The surface this antibody Fv covers lies on a PDZ domain-containing protein from Alphaproteobacteria, where helices and strands present greasy side chains alongside arginines. All structures and binding verdicts here come from computation, and none from experiment.

The target: MAPPGGAPAPVSAAAPAAAAPTGPVVDPKRLMAQASLRPRMDGLRIKGFTLAARGDGAALRAAGLQSGDVILAVNGAELNSLQGLSQLSGELSGSSAAEIRFERNGQVQTTTIRTGP

The starting binder: VH: EVQLVESGGGLVQPGGSLRLSCAASGFTVSNYAMTWVRQAPGKGLEWIGYIDTDGGSTYYASWAKSRSTISRDTSKNTVYLQMGSLRAEDMAVYYCARFWEFDPHLIYAWGQGTTVTVSS VL: AIRMTQSPSSFSASTGDRVTITCQASESIGIYLSWYQQKPGKAPKLLIYYTSLLQSGVPSRFSGSGSGTDFTLTISSLQPEDFATYYCAQGSSSSSDPVVFGGGTKVEIK

Structure prediction before any mutation:
Amino acid sequence: MAPPGGAPAPVSAAAPAAAAPTGPVVDPKRLMAQASLRPRMDGLRIKGFTLAARGDGAALRAAGLQSGDVILAVNGAELNSLQGLSQLSGELSGSSAAEIRFERNGQVQTTTIRTGP
Amino acid sequence: EVQLVESGGGLVQPGGSLRLSCAASGFTVSNYAMTWVRQAPGKGLEWIGYIDTDGGSTYYASWAKSRSTISRDTSKNTVYLQMGSLRAEDMAVYYCARFWEFDPHLIYAWGQGTTVTVSS
Amino acid sequence: AIRMTQSPSSFSASTGDRVTITCQASESIGIYLSWYQQKPGKAPKLLIYYTSLLQSGVPSRFSGSGSGTDFTLTISSLQPEDFATYYCAQGSSSSSDPVVFGGGTKVEIK
Repeated sequence: MAPPGGAPAPVSAAAPAAAAPTGPVVDPKRLMAQASLRPRMDGLRIKGFTLAARGDGAALRAAGLQSGDVILAVNGAELNSLQGLSQLSGELSGSSAAEIRFERNGQVQTTTIRTGP
Repeated sequence: EVQLVESGGGLVQPGGSLRLSCAASGFTVSNYAMTWVRQAPGKGLEWIGYIDTDGGSTYYASWAKSRSTISRDTSKNTVYLQMGSLRAEDMAVYYCARFWEFDPHLIYAWGQGTTVTVSS
Repeated sequence: AIRMTQSPSSFSASTGDRVTITCQASESIGIYLSWYQQKPGKAPKLLIYYTSLLQSGVPSRFSGSGSGTDFTLTISSLQPEDFATYYCAQGSSSSSDPVVFGGGTKVEIK
């Protein structure tokens, strides 16, 4: 056995506290007005909703979203039914921030948007 | 409840114009894509155009583009269709309709329609 | 532009019959097809969206199926209130027009 000259376990550092969301405040009404959501299907099941920009798309870009993104969840609530769409407006309006999980180019990503101070 | 009430139909002469109104209640028109569809006597449904949500971008069928204007007045919660250079084939019932909130390809609610008659 | 062809254009049927109406798109529209019902002198109303999902208040005797270019509306047991004209409409993102209607299918009393 080679002596331990390899990388010993580093001293553990405390993980930094999660930072508050940063970036521009996004008006949830404008965000919803600038988005269309159409089901993406996996067989007979809805697996998210494909986003397309409406209007100039400025609120979508401010939220870090773009046409072609597949919205999978808002604040951990999966979007797998048309009934779940009614919850989207409430989630975006009911807090100062919302976490959006989405798929872009086959990769699952997350953005946190500010909806209030 | 959602209601759409069209008005402004009636008799027009060839070469004239129409100006139709669609008064909405139960929702705010600027939050939805709003569309016009027509139906000639005994014929099928024909899409004319729509006005999108916030910002009010407009889109038209190719046959309607050169002579049609769709607009809205959010203070009156009303959508308008103006069409010029009318011909006999423009005789129809004109419907105002609202797309579904999340999809401007899916018509969810229809008005009663208003009839435009073009004299020969 | 995407063209929608409905068949038949009309037919006669009796109460209790199983009715099948077809709609064909000139190119693939995925699942983005809706069905509308129109009774004489009335505005159309939404019946089915995204090929197979029933609008609220639509009886379960109505069903939709298909994908791509070929779609079907089925009424399993025709009722007196079902005599109407039925329109399909495509809503594909690839279409230049957001809505293109089929020519309609009139279901008449035999």

H: and L: mark the binder's heavy and light chains, each numbered sequentially, and unprefixed residues belong to the target. At the start, CDR-H3 lays H:Phe102 against Met32, Leu37 and Leu85, while both chains surround Arg38. Each mutant is built on the incumbent, the best design so far, and compared with it.

## Mutant 1: H:D52R

H:D52R is predicted to yield a much looser binder. H:Asp52, in CDR-H2, forms a salt bridge with Arg54, and with arginine in its place no reliable pose emerges. This arrangement of the loops probably cannot absorb trading attraction for repulsion.

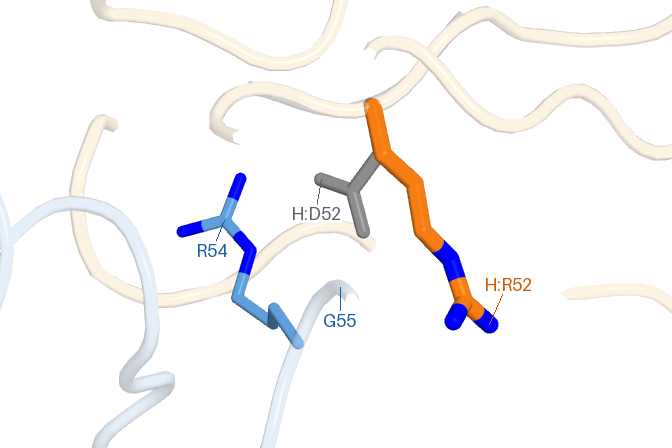
H:D52R overlaid on the earlier pose near Arg54 and Gly55, with the old side chain gray, the new one orange and target residues blue. The close-ups each come from a single predicted structure, whose polar contacts are dashed; only those that persist from model to model count as bonds in the text.

## Mutant 2: H:S57N

H:S57N is predicted to be neutral for binding. Neither side chain at this CDR-H2 position keeps a steady hold on the target. Nearby H:Asp54 gains a hydrogen bond to Gln34, but the incumbent stays.

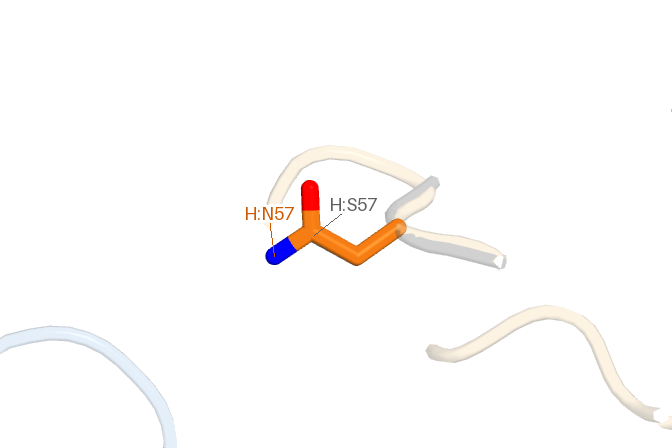
H:S57N, with the old binder overlaid on the new pose and no target residue near enough to draw.

## Mutant 3: L:Y50M

If we introduce L:Y50M, the computed verdict is impairment. In CDR-L2, L:Tyr50 rests against Pro39 and Leu82, whereas methionine keeps only Pro39. H:Trp100 picks up Phe49, but L:Ser93 loses its hydrogen bond to Arg38. A flexible chain seems a poor substitute for a broad ring.

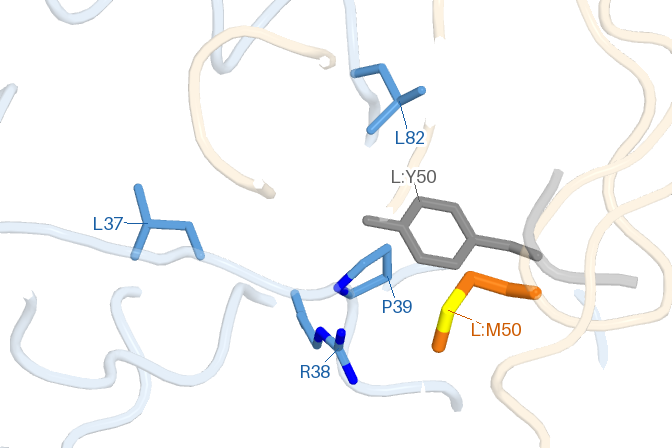
L:Y50M beside Leu37, Arg38, Pro39 and Leu82.

## Mutant 4: H:L106I

With H:L106I, predicted binding is enhanced, and this becomes the incumbent. Neither residue at this CDR-H3 position touches the target consistently, and H:Phe102 even loses its packing against Leu37. The contacts do not explain the gain, though isoleucine's branching near the backbone might steady the loop.

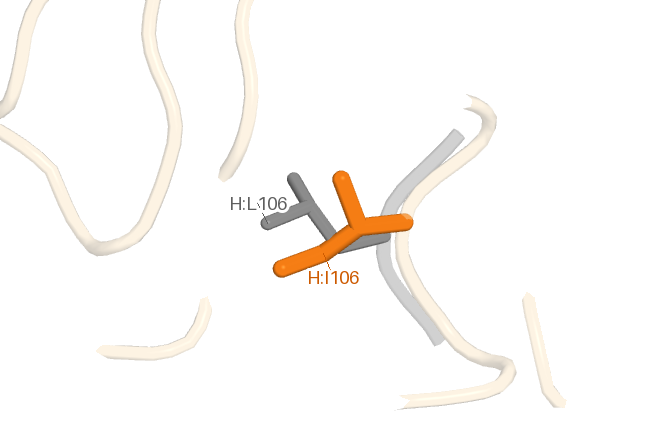
H:L106I, with no target residue near enough to draw.

## Mutant 5: L:G91P

Modelled binding with L:G91P worsens sharply. L:Gly91, in CDR-L3, hydrogen-bonds to Arg38 through its backbone. Proline only grazes that arginine, and the bond from L:Ser93 disappears too. Its ring likely forces the backbone out of a shape that suits Arg38.

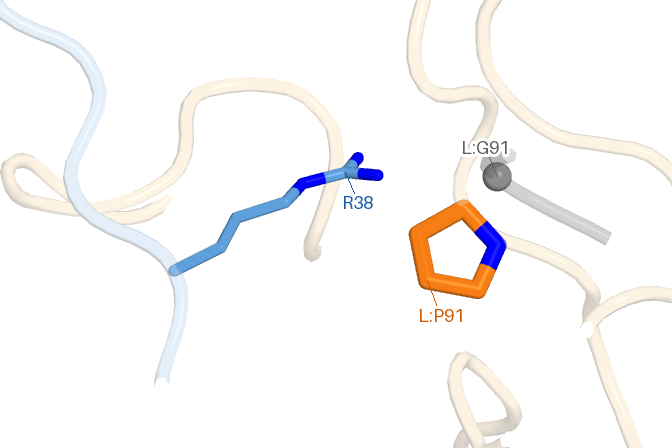
L:G91P beside Arg38.

## Mutant 6: L:Y32E

Under L:Y32E, the interaction is expected to be disfavoured. L:Tyr32, in CDR-L1, lies against Arg38. Glutamate keeps that contact and adds a salt bridge, while H:Phe102 regains Leu37. The contacts leave the decline unexplained, but an exposed ion pair may not repay the loss of an aromatic face.

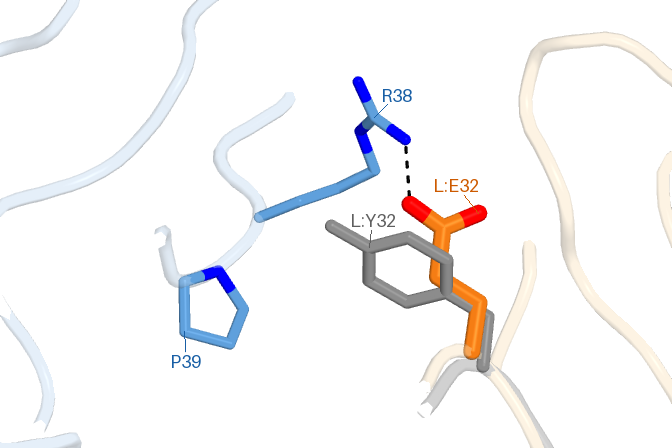
L:Y32E beside Arg38 and Pro39.

## Mutant 7: H:F102I

H:F102I yields a far looser binder in the prediction. Isoleucine preserves the backbone hydrogen bond to Leu37 and the contact with Leu85, but no longer reaches Met32. H:Trp100 also lets go of Leu85. This spot apparently needs the reach of a ring as well as greasiness.

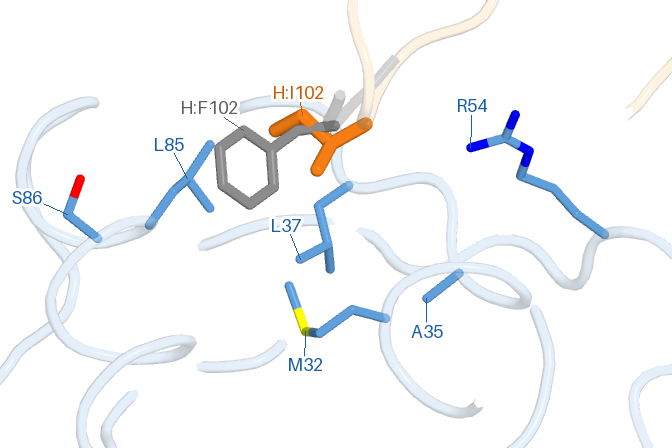
H:F102I among Met32, Ala35, Leu37, Arg54, Leu85 and Ser86.

## Mutant 8: H:P104F

H:P104F is predicted to be detrimental. This CDR-H3 proline sits against Ser36 and Arg54, and phenylalanine retains only Arg54. The larger side chain probably fits less snugly and removes a restraint on the loop.

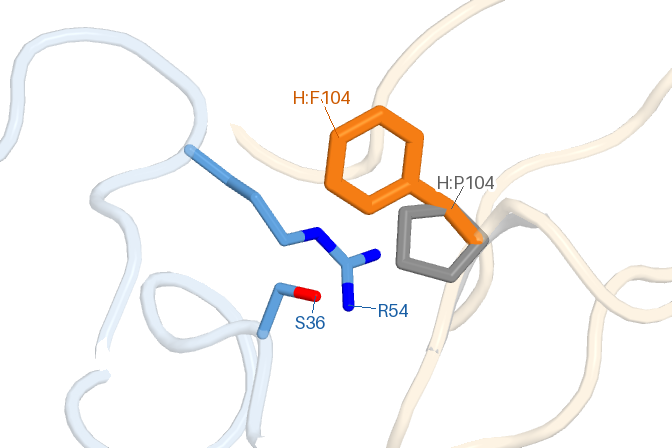
H:P104F beside Ser36 and Arg54.

## Mutant 9: H:H105Y

For H:H105Y, the modelled verdict is impairment. Both rings at this CDR-H3 position lean on Arg38, but with tyrosine, L:Ser93 loses its hydrogen bond to that residue. The extra bulk may disturb the groups gathered around the arginine.

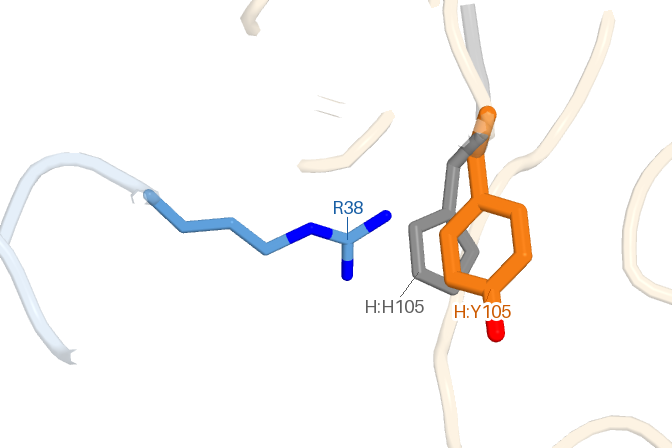
H:H105Y beside Arg38.

## Mutant 10: L:S93Q

With L:S93Q, computed binding is reduced. The CDR-L3 serine hydrogen-bonds to Arg38, while glutamine merely rests against it, perhaps too long to aim its polar end. H:Phe102 gains Ser89, as it does in mutants 5, 8 and 9, yet none of them displaces the incumbent.

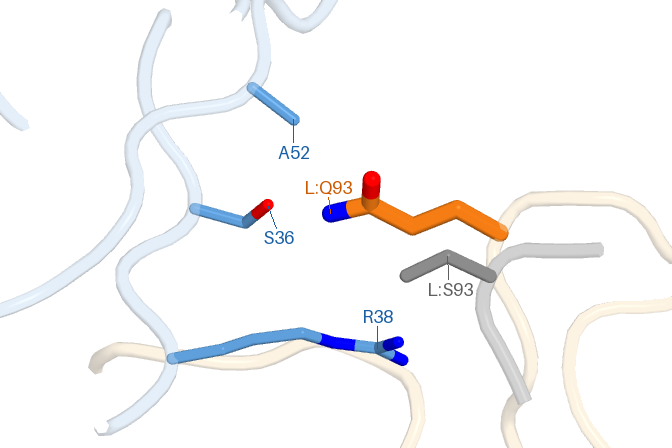
L:S93Q near Ser36, Arg38 and Ala52.

## Mutant 11: L:Y50S

Predicted binding with L:Y50S worsens greatly. The incumbent's tyrosine covers Pro39, and with serine the complex has no dependable pose. Serine fares worse than methionine did, suggesting that this position needs substantial nonpolar surface.

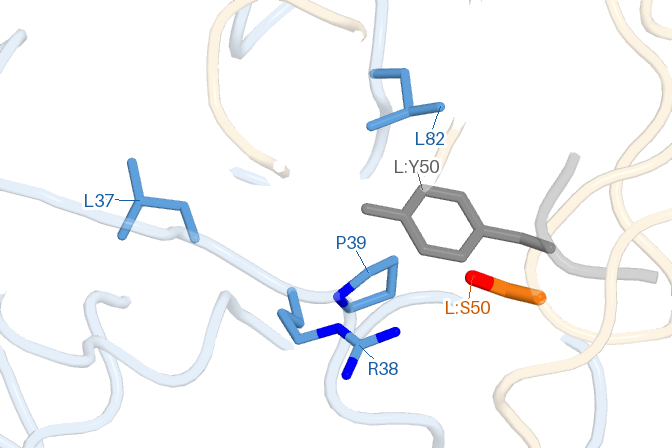
L:Y50S beside Leu37, Arg38, Pro39 and Leu82.

## Mutant 12: H:E101P

Under H:E101P, the interaction is predicted to be favoured, giving us a new incumbent. The CDR-H3 glutamate only brushes Arg54, whereas proline settles against Leu85, Ser86 and Ser89 on a helix, and the pose shifts.

H:Tyr50 now hydrogen-bonds to Arg54, H:Thr53 bonds to the backbone of Lys29, and H:Asp52 meets Ala33. In exchange, H:Trp100 leaves Leu85, H:Pro104 leaves Arg54 and L:Leu53 leaves Leu82. Proline plausibly helps by stiffening the loop and replacing an underused charge with nonpolar packing.

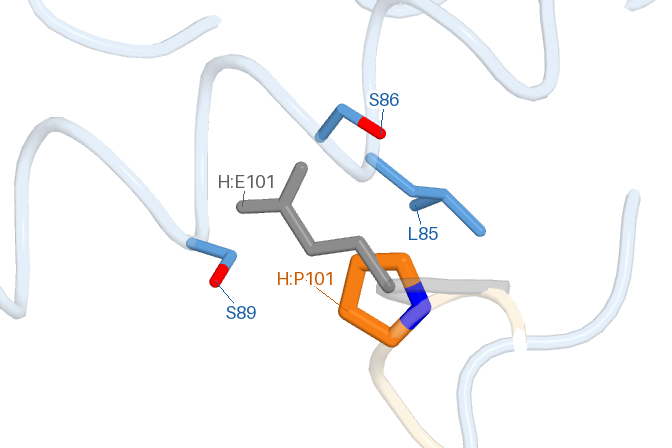
H:E101P beside Leu85, Ser86 and Ser89, with the old binder overlaid on the new pose.

## Mutant 13: L:Y32E

L:Y32E, applied to this incumbent, yields a binder predicted to be about equivalent, and is not kept. Glutamate again forms a salt bridge with Arg38, this time giving up tyrosine's contact with Pro39. In the shifted pose, charge and packing seem to trade evenly.

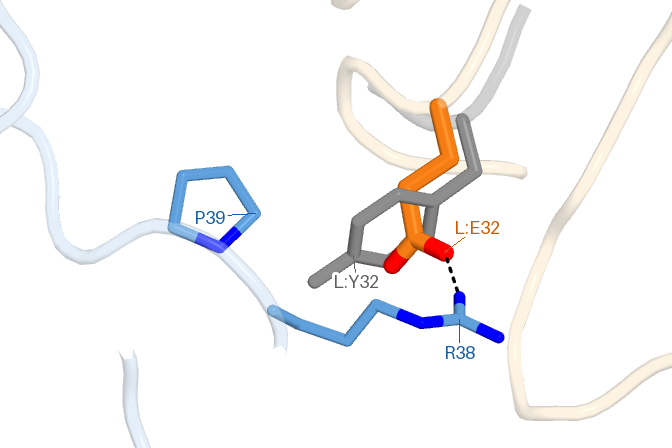
L:Y32E beside Arg38 and Pro39.

## Mutant 14: H:D52R

Applied to this binder, H:D52R is predicted to be beneficial, and it becomes the incumbent. Aspartate's salt bridge with Arg54 and contact with Ala33 give way to an arginine lying against Arg54, like charge beside like charge. H:Tyr50 loses Arg54 and H:Thr53 loses Lys29.

However, H:Asp103 now forms a salt bridge with Arg54, H:Asn31 meets Met32, and H:Pro104 meets Leu82. Arginines can stack when an acid nearby offsets their charge, which may be happening here. The swap that wrecked the starting pose presumably depends on the altered CDR-H3.

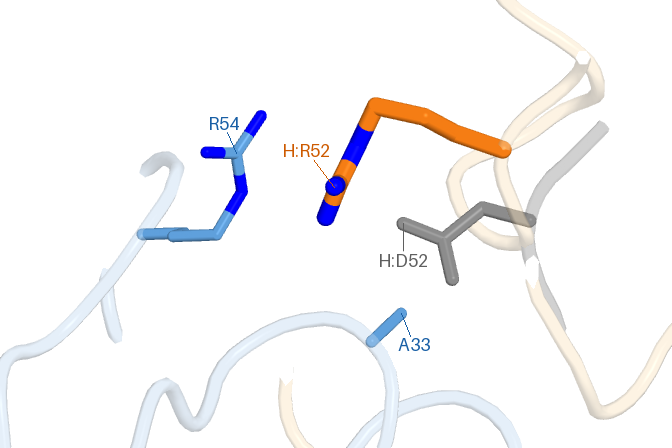
H:D52R beside Ala33 and Arg54.

## Mutant 15: L:Y50F

If we introduce L:Y50F, the computed verdict is essentially no change, and tyrosine stays. Both rings cover Pro39 and Ile46, and H:Thr53 gains Ala33. Alongside methionine and serine, this suggests that the ring matters and the hydroxyl is dispensable.

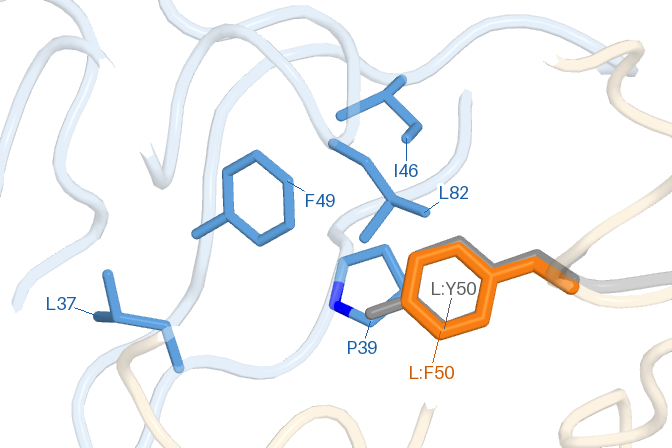
L:Y50F among Leu37, Pro39, Ile46, Phe49 and Leu82.

## Mutant 16: H:D103T

With H:D103T, expected binding is reduced. The CDR-H3 aspartate hydrogen-bonds to Ser36 and pairs with Arg54, while threonine only lies against Leu85. H:Asn31 loses Met32, and H:Pro104 loses Leu82 and Leu85, despite new packing by H:Trp100 and L:Tyr50. This fits the idea that the acid balances the neighbouring arginines.

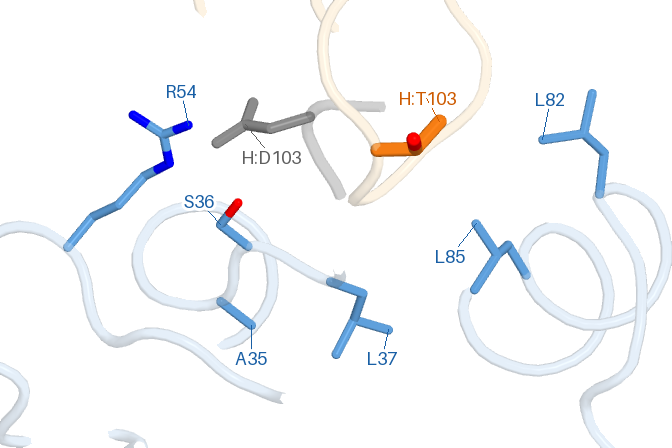
H:D103T among Ala35, Ser36, Leu37, Arg54, Leu82 and Leu85.

## The design and its target

The best design is mutant 14, carrying H:L106I + H:E101P + H:D52R. It has a confidently modelled interface and is predicted to bind far better than the start.

Its sequence: VH: EVQLVESGGGLVQPGGSLRLSCAASGFTVSNYAMTWVRQAPGKGLEWIGYIRTDGGSTYYASWAKSRSTISRDTSKNTVYLQMGSLRAEDMAVYYCARFWPFDPHIIYAWGQGTTVTVSS VL: AIRMTQSPSSFSASTGDRVTITCQASESIGIYLSWYQQKPGKAPKLLIYYTSLLQSGVPSRFSGSGSGTDFTLTISSLQPEDFATYYCAQGSSSSSDPVVFGGGTKVEIK

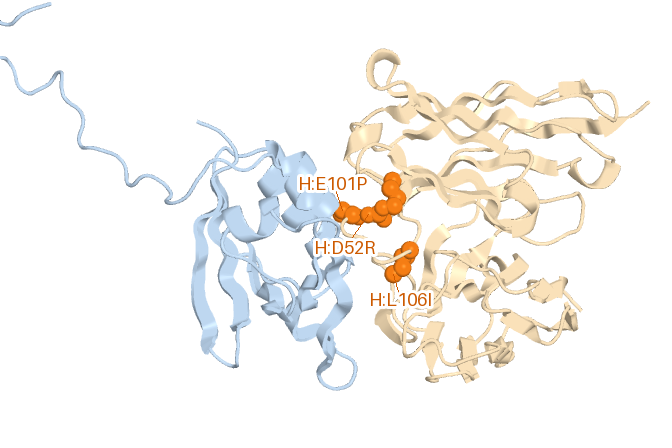
The whole final complex, with the target pale blue, the binder pale orange and the side chains changed from the start as orange spheres.

The predictions favor an interface centred on CDR-H3. H:Phe102 supplies an aromatic ring among Met32, Ala35, Leu37, Leu85, Leu88 and Ser89, with a backbone bond to Leu37. Compact prolines at H:101 and H:104 rest on the Leu85 helix, and H:Trp100 and H:Ile106 cover Leu82. An acid at H:103 serves Ser36 and Arg54, and arginine at H:52 is favored only with the altered loop. On the light chain, L:50 wants an aromatic ring over Pro39 and Ile46.

The predictions discourage removing those rings or that acid, and adding bulk at H:104. They also disfavor larger residues at L:91, L:93 and H:105, at least in the earlier pose that grips Arg38. Glutamate at L:32 buys nothing despite its salt bridge, so judge each charge by its surroundings, and again whenever the pose moves.